# Side-chain replacements in a minibinder for a HAD family phosphatase

The target is a HAD family phosphatase from Phycisphaerae.

Target sequence: MSRGCVIFDFDGVIADTERLHLAAYNATLAAHADLIGGPLEISPATYFTRYIVYSDNEGFFHMLRDAGRNHDRDLIHKLSHAKHELFRKKLGDFAEPLPGVRELLAWLEQHNVPRAICSGARKDEIEELLAAFKLRHYFDVLVAIEDVRICKPDPEGYNKAFDLLNQEYDAELDKSRSLVIEDSAGGMSAGRNAGIRVLGVATSLPLEEVQRHATYAVHSLAEIDFPTFKQWLGA

Starting binder sequence: MRREELEERLREEIKRFEKFVSATFKYLYRLLSEGDASSIEEAREVIRFMEEEVIYRMREIIEVMEELAR

The predicted pose of the binder on its target:
Amino acid sequence: MSRGCVIFDFDGVIADTERLHLAAYNATLAAHADLIGGPLEISPATYFTRYIVYSDNEGFFHMLRDAGRNHDRDLIHKLSHAKHELFRKKLGDFAEPLPGVRELLAWLEQHNVPRAICSGARKDEIEELLAAFKLRHYFDVLVAIEDVRICKPDPEGYNKAFDLLNQEYDAELDKSRSLVIEDSAGGMSAGRNAGIRVLGVATSLPLEEVQRHATYAVHSLAEIDFPTFKQWLGA
Amino acid sequence: MRREELEERLREEIKRFEKFVSATFKYLYRLLSEGDASSIEEAREVIRFMEEEVIYRMREIIEVMEELAR
């Protein structure tokens, strides 16, 4: 008897990665106020428009320069290193996965449902966040931006994740018993294009719009009724 | 600046513009969906920054394209 799997998007489904980066920037700036000429806090509005496009070095450079502060290369390097260490060592102290994620993963493990990630994010970032959340062991397959030639809405990533799960479990997994969990129009299209039903999460779009793209829709994974979810996987 | 370096810079600026568009609209939508007074006030700030940032990012792309055309 064939069975299904669940393939998760990362950003907007498991983690709010950009808010975590903003929090780490601000924690790093606060810890180094004496070196940067006093307190400096980056607002979400400024971050999500001006600074979100930058690497850590570039981000600190632009933040300090825009605030009229010392932005020497050595200071920037020190701040970037400190932020990286914060991410590696302390992220779990101030960061959580999105609501409902822990409960759903525990339920899937209990019911022996194979699990994978398919994300447009870098593999190293996904690995670090999963380690910080203590969720890495739930996932047998990670398909990151490095693993595909064509990004969502192309189904390549979801097809690859599905195929790798089949190999990992030495099983005949059935797409008709499987779900993709997504929050974006492009990602939901990728799941449909892979021939897998989509559970949409309204973290990026209004629920009404999610309903137009997905087979099932919730505001949050915390809303999942597990008896209902089990029926979905039973097709 | 060498041509190869300019081509790489152009690719980076286009990627930055794409990330800016995607991330900003996602964030703006979340704020407007929450709908409380603080979220609406922050959405106004986001819109103000979007107006400036679009022009800035497009100018960066155009400047690199002009340099490549020389």

All structures and changes in binding described here are computed predictions, not experimental observations.

## 1. E53->K

Binder E53, in helix 2, rests against target T49. With lysine here, the modelled interaction gets weaker, and the binder cannot be placed reliably. The charge reversal may bring repulsion from the neighbouring target residue, R50. The starting design remains the current lead.

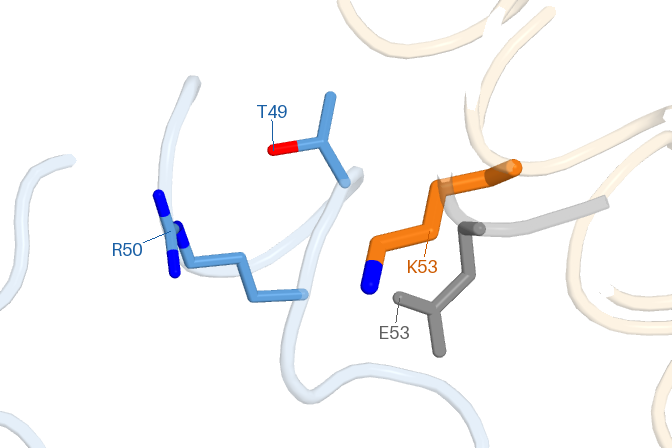
E53->K near target T49 and R50, with the old side chain in gray, the new one in orange and target residues in blue. Here and below, any dashes link polar atoms that lie close in one sampled model; some don't hold up in repeat predictions, and the text doesn't count them.

## 2. T24->R + F49->V

In binder helix 1, T24 hydrogen-bonds to the backbone of target F48; in helix 2, F49 lies across target A45, T46 and T49. The modelled interaction gets much weaker, leaving no dependable pose, and the pair is dropped. Arginine may be too bulky, or valine too short to cover the same surface, but their effects cannot be separated.

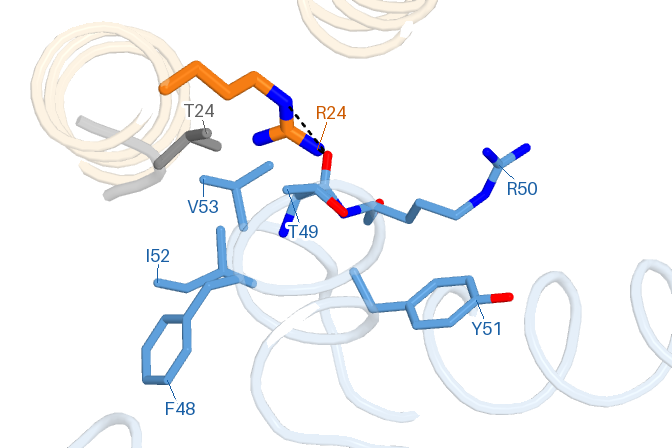
T24->R beside the target stretch from F48 to V53.

## 3. A23->S + R30->Q

Both positions lie in binder helix 1, where A23 touches target I52 and R30 sits close to the like-charged target R19. This candidate makes the modelled interaction stronger and becomes the current lead.

Binder S23 keeps the I52 contact and adds a hydrogen bond to the backbone of target F48, while Q30 bonds to the backbone of target T203. Binder K26 loses its salt bridge with target D183. The new bonds and relief of repulsion plausibly outweigh that loss, though neither replacement can be credited alone.

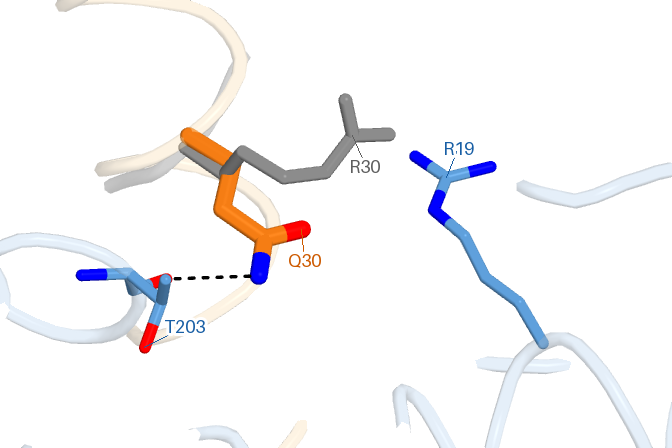
R30->Q with target R19 and T203.

## 4. E42->F

Binder E42, in helix 2, only grazes target P44 and A45. Phenylalanine leaves the modelled interaction far weaker and the binding geometry uncertain, so glutamate stays. Such light contacts do not explain the loss, although a rigid ring may fit poorly where a flexible polar side chain can adjust.

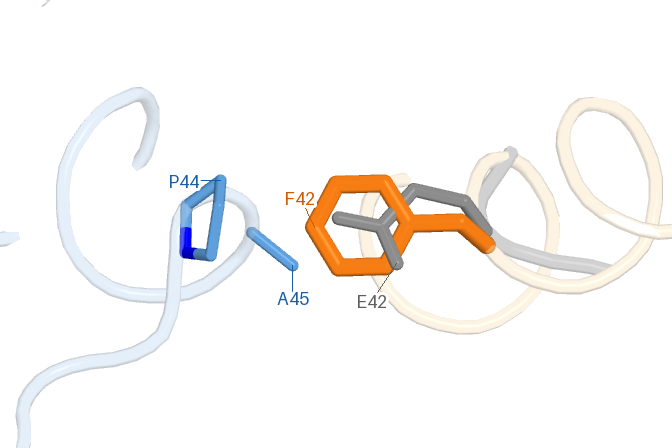
E42->F laid onto the earlier design's pose, beside target P44 and A45.

## 5. E45->P

Binder E45 sits in helix 2 against target A45. The modelled interaction weakens sharply, no convincing complex emerges, and the candidate is discarded. Proline lacks the amide hydrogen needed for helical hydrogen bonding, so it probably distorts the helix facing the target.

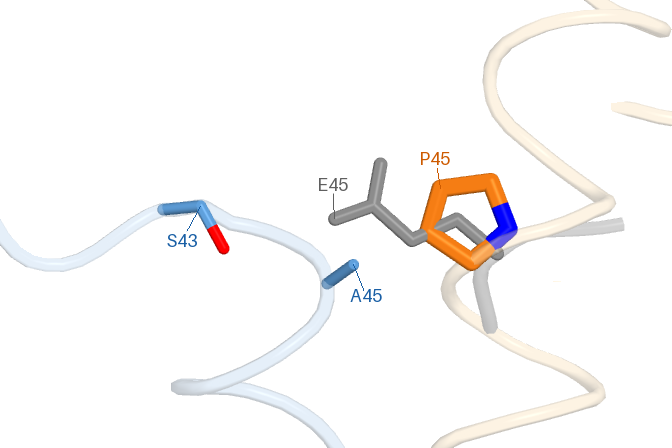
E45->P laid onto the earlier design's pose, near target S43 and A45.

## 6. T24->S

In the current lead, binder T24 only brushes target F48 and T49. With serine, the modelled interaction gets stronger, and the replacement is carried forward. S24 makes the same light contacts, so these do not explain the gain. Removing a methyl group may let helix 1 settle more comfortably against the target.

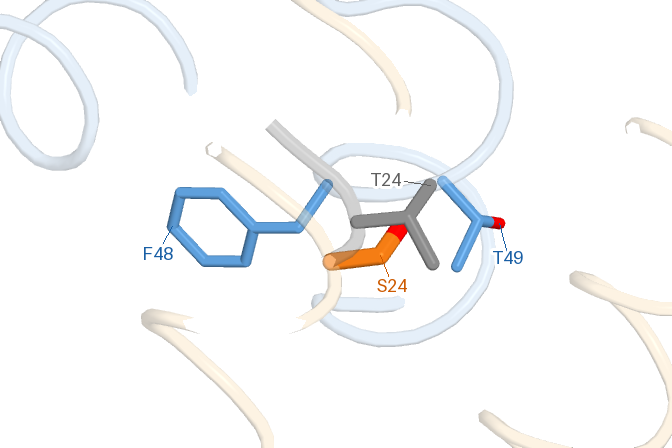
T24->S next to target F48 and T49.

## 7. Y27->V + E42->N

Binder Y27, in helix 1, leans on target P44 and F48, while binder E42 skims target P44 and A45. A much weaker modelled interaction results, without a trustworthy pose, and the current lead stands. Valine probably cannot span the nonpolar patch covered by the tyrosine ring, but the loss of glutamate may also contribute.

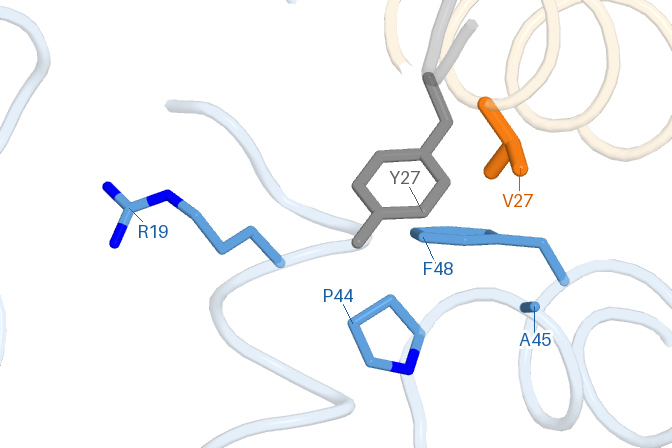
Y27->V among target R19, P44, A45 and F48.

## 8. K19->E + F20->Y

In binder helix 1, K19 forms a salt bridge with target E18 and lies along target I52 and V53. Its neighbour F20 contacts target T49. The modelled interaction becomes far weaker, the binder's position is unresolved, and neither replacement is kept. Glutamate would turn an attraction to E18 into repulsion, and tyrosine's hydroxyl could be awkward to accommodate; either or both may be responsible.

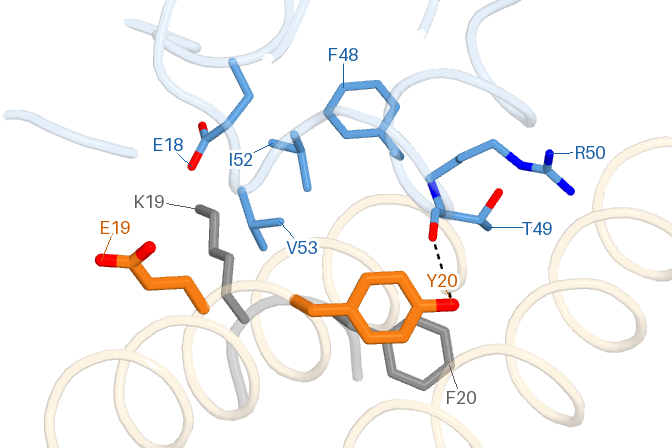
K19->E + F20->Y with target E18, F48, T49, R50, I52 and V53.

## 9. Q30->N + V46->F

Binder Q30 hydrogen-bonds to target R19 in the current lead, and V46, in binder helix 2, meets target A45. Together the replacements weaken the modelled interaction greatly and yield no reliable placement, so both are dropped. Asparagine may be too short to reach a partner, or phenylalanine may crowd the target helix.

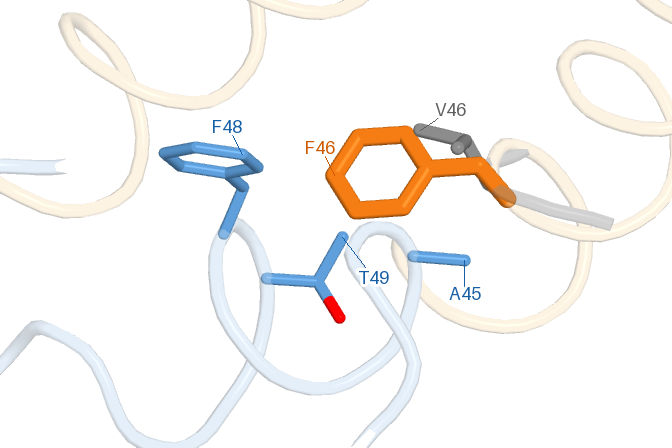
V46->F laid onto the earlier design's pose, near target A45, F48 and T49.

## 10. K26->L

Binder K26, in helix 1, now forms a salt bridge with target E18 and touches target S204. The modelled interaction gets much weaker, and lysine is retained.

L26 does contact target T203 and S204. Elsewhere, binder S24 gains a hydrogen bond to the backbone of target F48, and binder F49 reaches target R50. These additions apparently cannot repay the lost salt bridge, suggesting that charge matters more here than nonpolar contact.

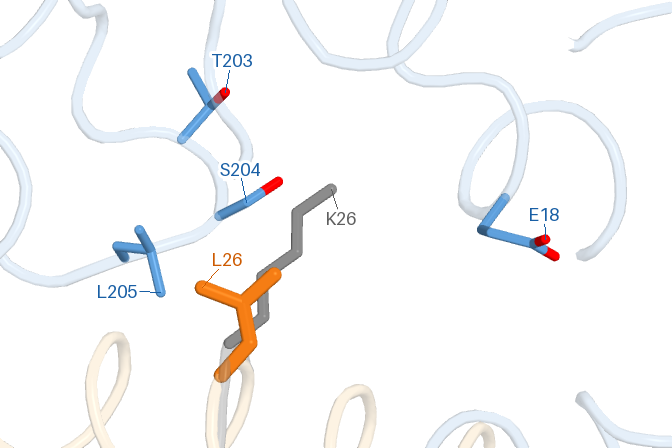
K26->L with target E18, T203, S204 and L205.

## 11. Y29->S

Binder Y29, in helix 1, rests on target L205 and P206. The modelled interaction is essentially unchanged, and the current lead stays. Serine makes only a glancing contact with P206, so the ring's packing appears to contribute little.

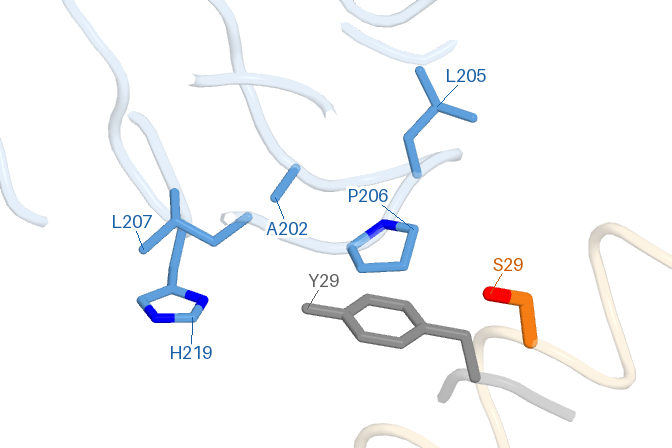
Y29->S near target A202, L205, P206, L207 and H219.

## 12. F20->I + E45->K

Binder F20 contacts target T49, and binder E45 contacts target A45. This candidate leaves the modelled interaction about as strong as before and is not adopted.

I20 touches target T49, R50 and V53, whereas K45 scarcely reaches target A45. Binder S24 and E42 gain hydrogen bonds to the backbones of target F48 and A45, respectively. Both positions may be tolerant, or a gain at one may offset a loss at the other.

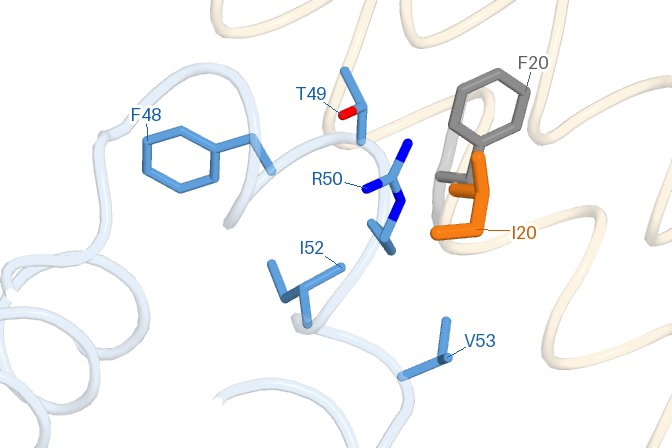
F20->I with target F48, T49, R50, I52 and V53.

## 13. S24->N

Binder S24 lies lightly against target F48 and T49. With asparagine, the modelled interaction is much weaker and no clear pose is found, so serine stays. Tight space would fit every result here: serine outperforms threonine, while candidates carrying the larger asparagine or arginine fare badly.

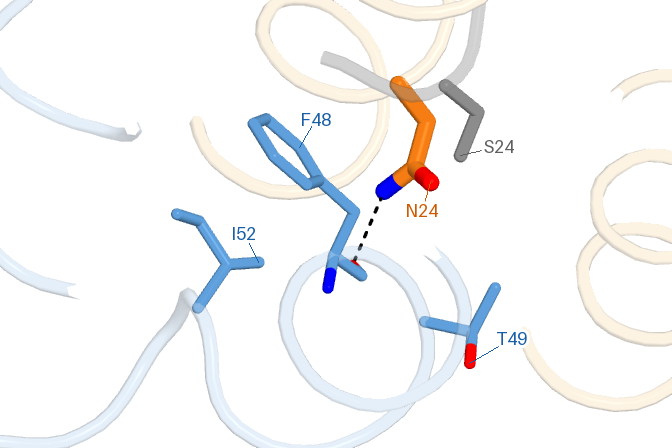
S24->N beside target F48, T49 and I52.

## 14. F49->L + A69->L

Binder F49 covers target A45, T46 and T49, while A69, at the end of binder helix 2, has no persistent target contact. The modelled interaction strengthens, making this candidate the current lead.

L49 keeps all three contacts, L69 remains off the interface, and binder E42 gains a hydrogen bond to the backbone of target A45. Leucine may fit better than a ring at position 49 while offering the reach that valine lacks. An indirect contribution from L69 cannot be excluded.

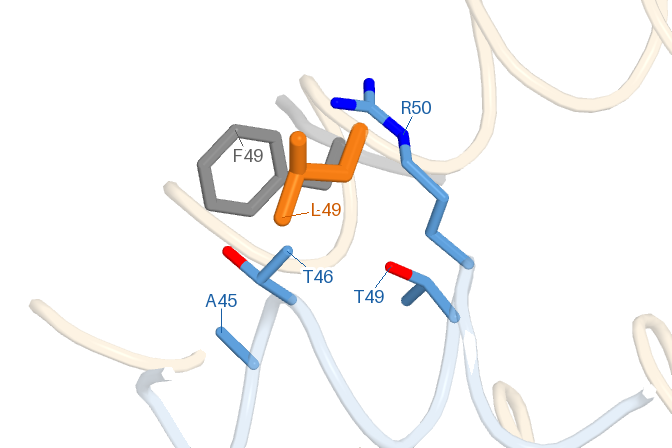
F49->L against target A45, T46, T49 and R50.

## 15. Y27->L + E45->Y

Binder Y27 spans target P44, A45 and F48, and binder E45 just brushes target A45. The modelled interaction gets weaker, and the pair is set aside.

L27 retains only the F48 contact. Binder Y45 sits against target A45 and binder S23 gains contact with target F48, but binder E42 loses both its packing and its hydrogen bond with target A45. Reduced coverage at position 27 would agree with the valine candidate, although Y45 might instead be displacing E42.

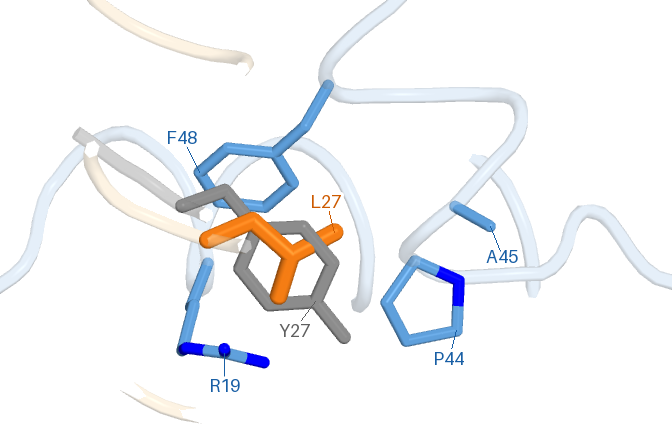
Y27->L among target R19, P44, A45 and F48.

## The resulting design and its interface

The best design is candidate 14, carrying A23->S + T24->S + R30->Q + F49->L + A69->L. Its modelled interaction is much stronger than the starting design's, and its interface is predicted with confidence.

Final binder sequence: MRREELEERLREEIKRFEKFVSSSFKYLYQLLSEGDASSIEEAREVIRLMEEEVIYRMREIIEVMEELLR

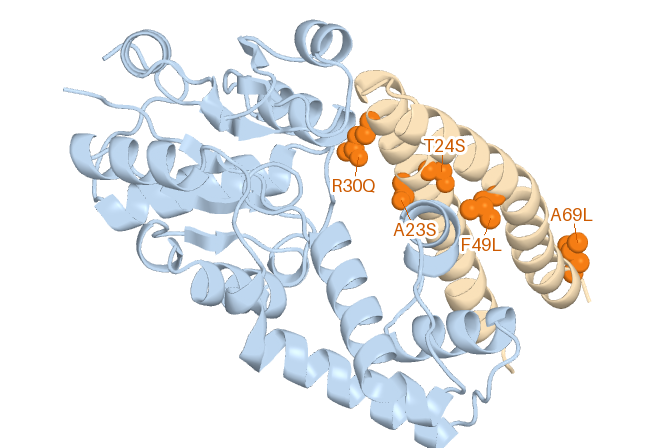
The whole final complex, with the target in pale blue, the binder in pale orange and side chains that differ from the start as orange spheres.

The predictions favor a binder that covers the target surface from P44 to Y54 with closely fitted side chains: an aromatic ring at binder position 27, leucine at 49, a compact valine at 46 and a nonpolar residue at 20. Small serines suit binder positions 23 and 24, and neutral glutamine suits 30, with S23 and Q30 bonding to the target backbone. The evidence for several of these preferences comes only from paired replacements.

Around this core, the predictions favor complementary charges. Binder K19 and K26 pair with target E18, binder R16 with target E58, and binder E52 and E53 with target R50. Binder E42 bonds to the backbone of target A45, and binder R57 to target Y54, while the ring at binder position 29 appears dispensable.

The modelled results argue against removing or reversing the paired charges, adding bulk at binder positions 24 or 42, shrinking Y27, or placing proline within helix 2. Extra contacts alone do not ensure stronger predicted binding.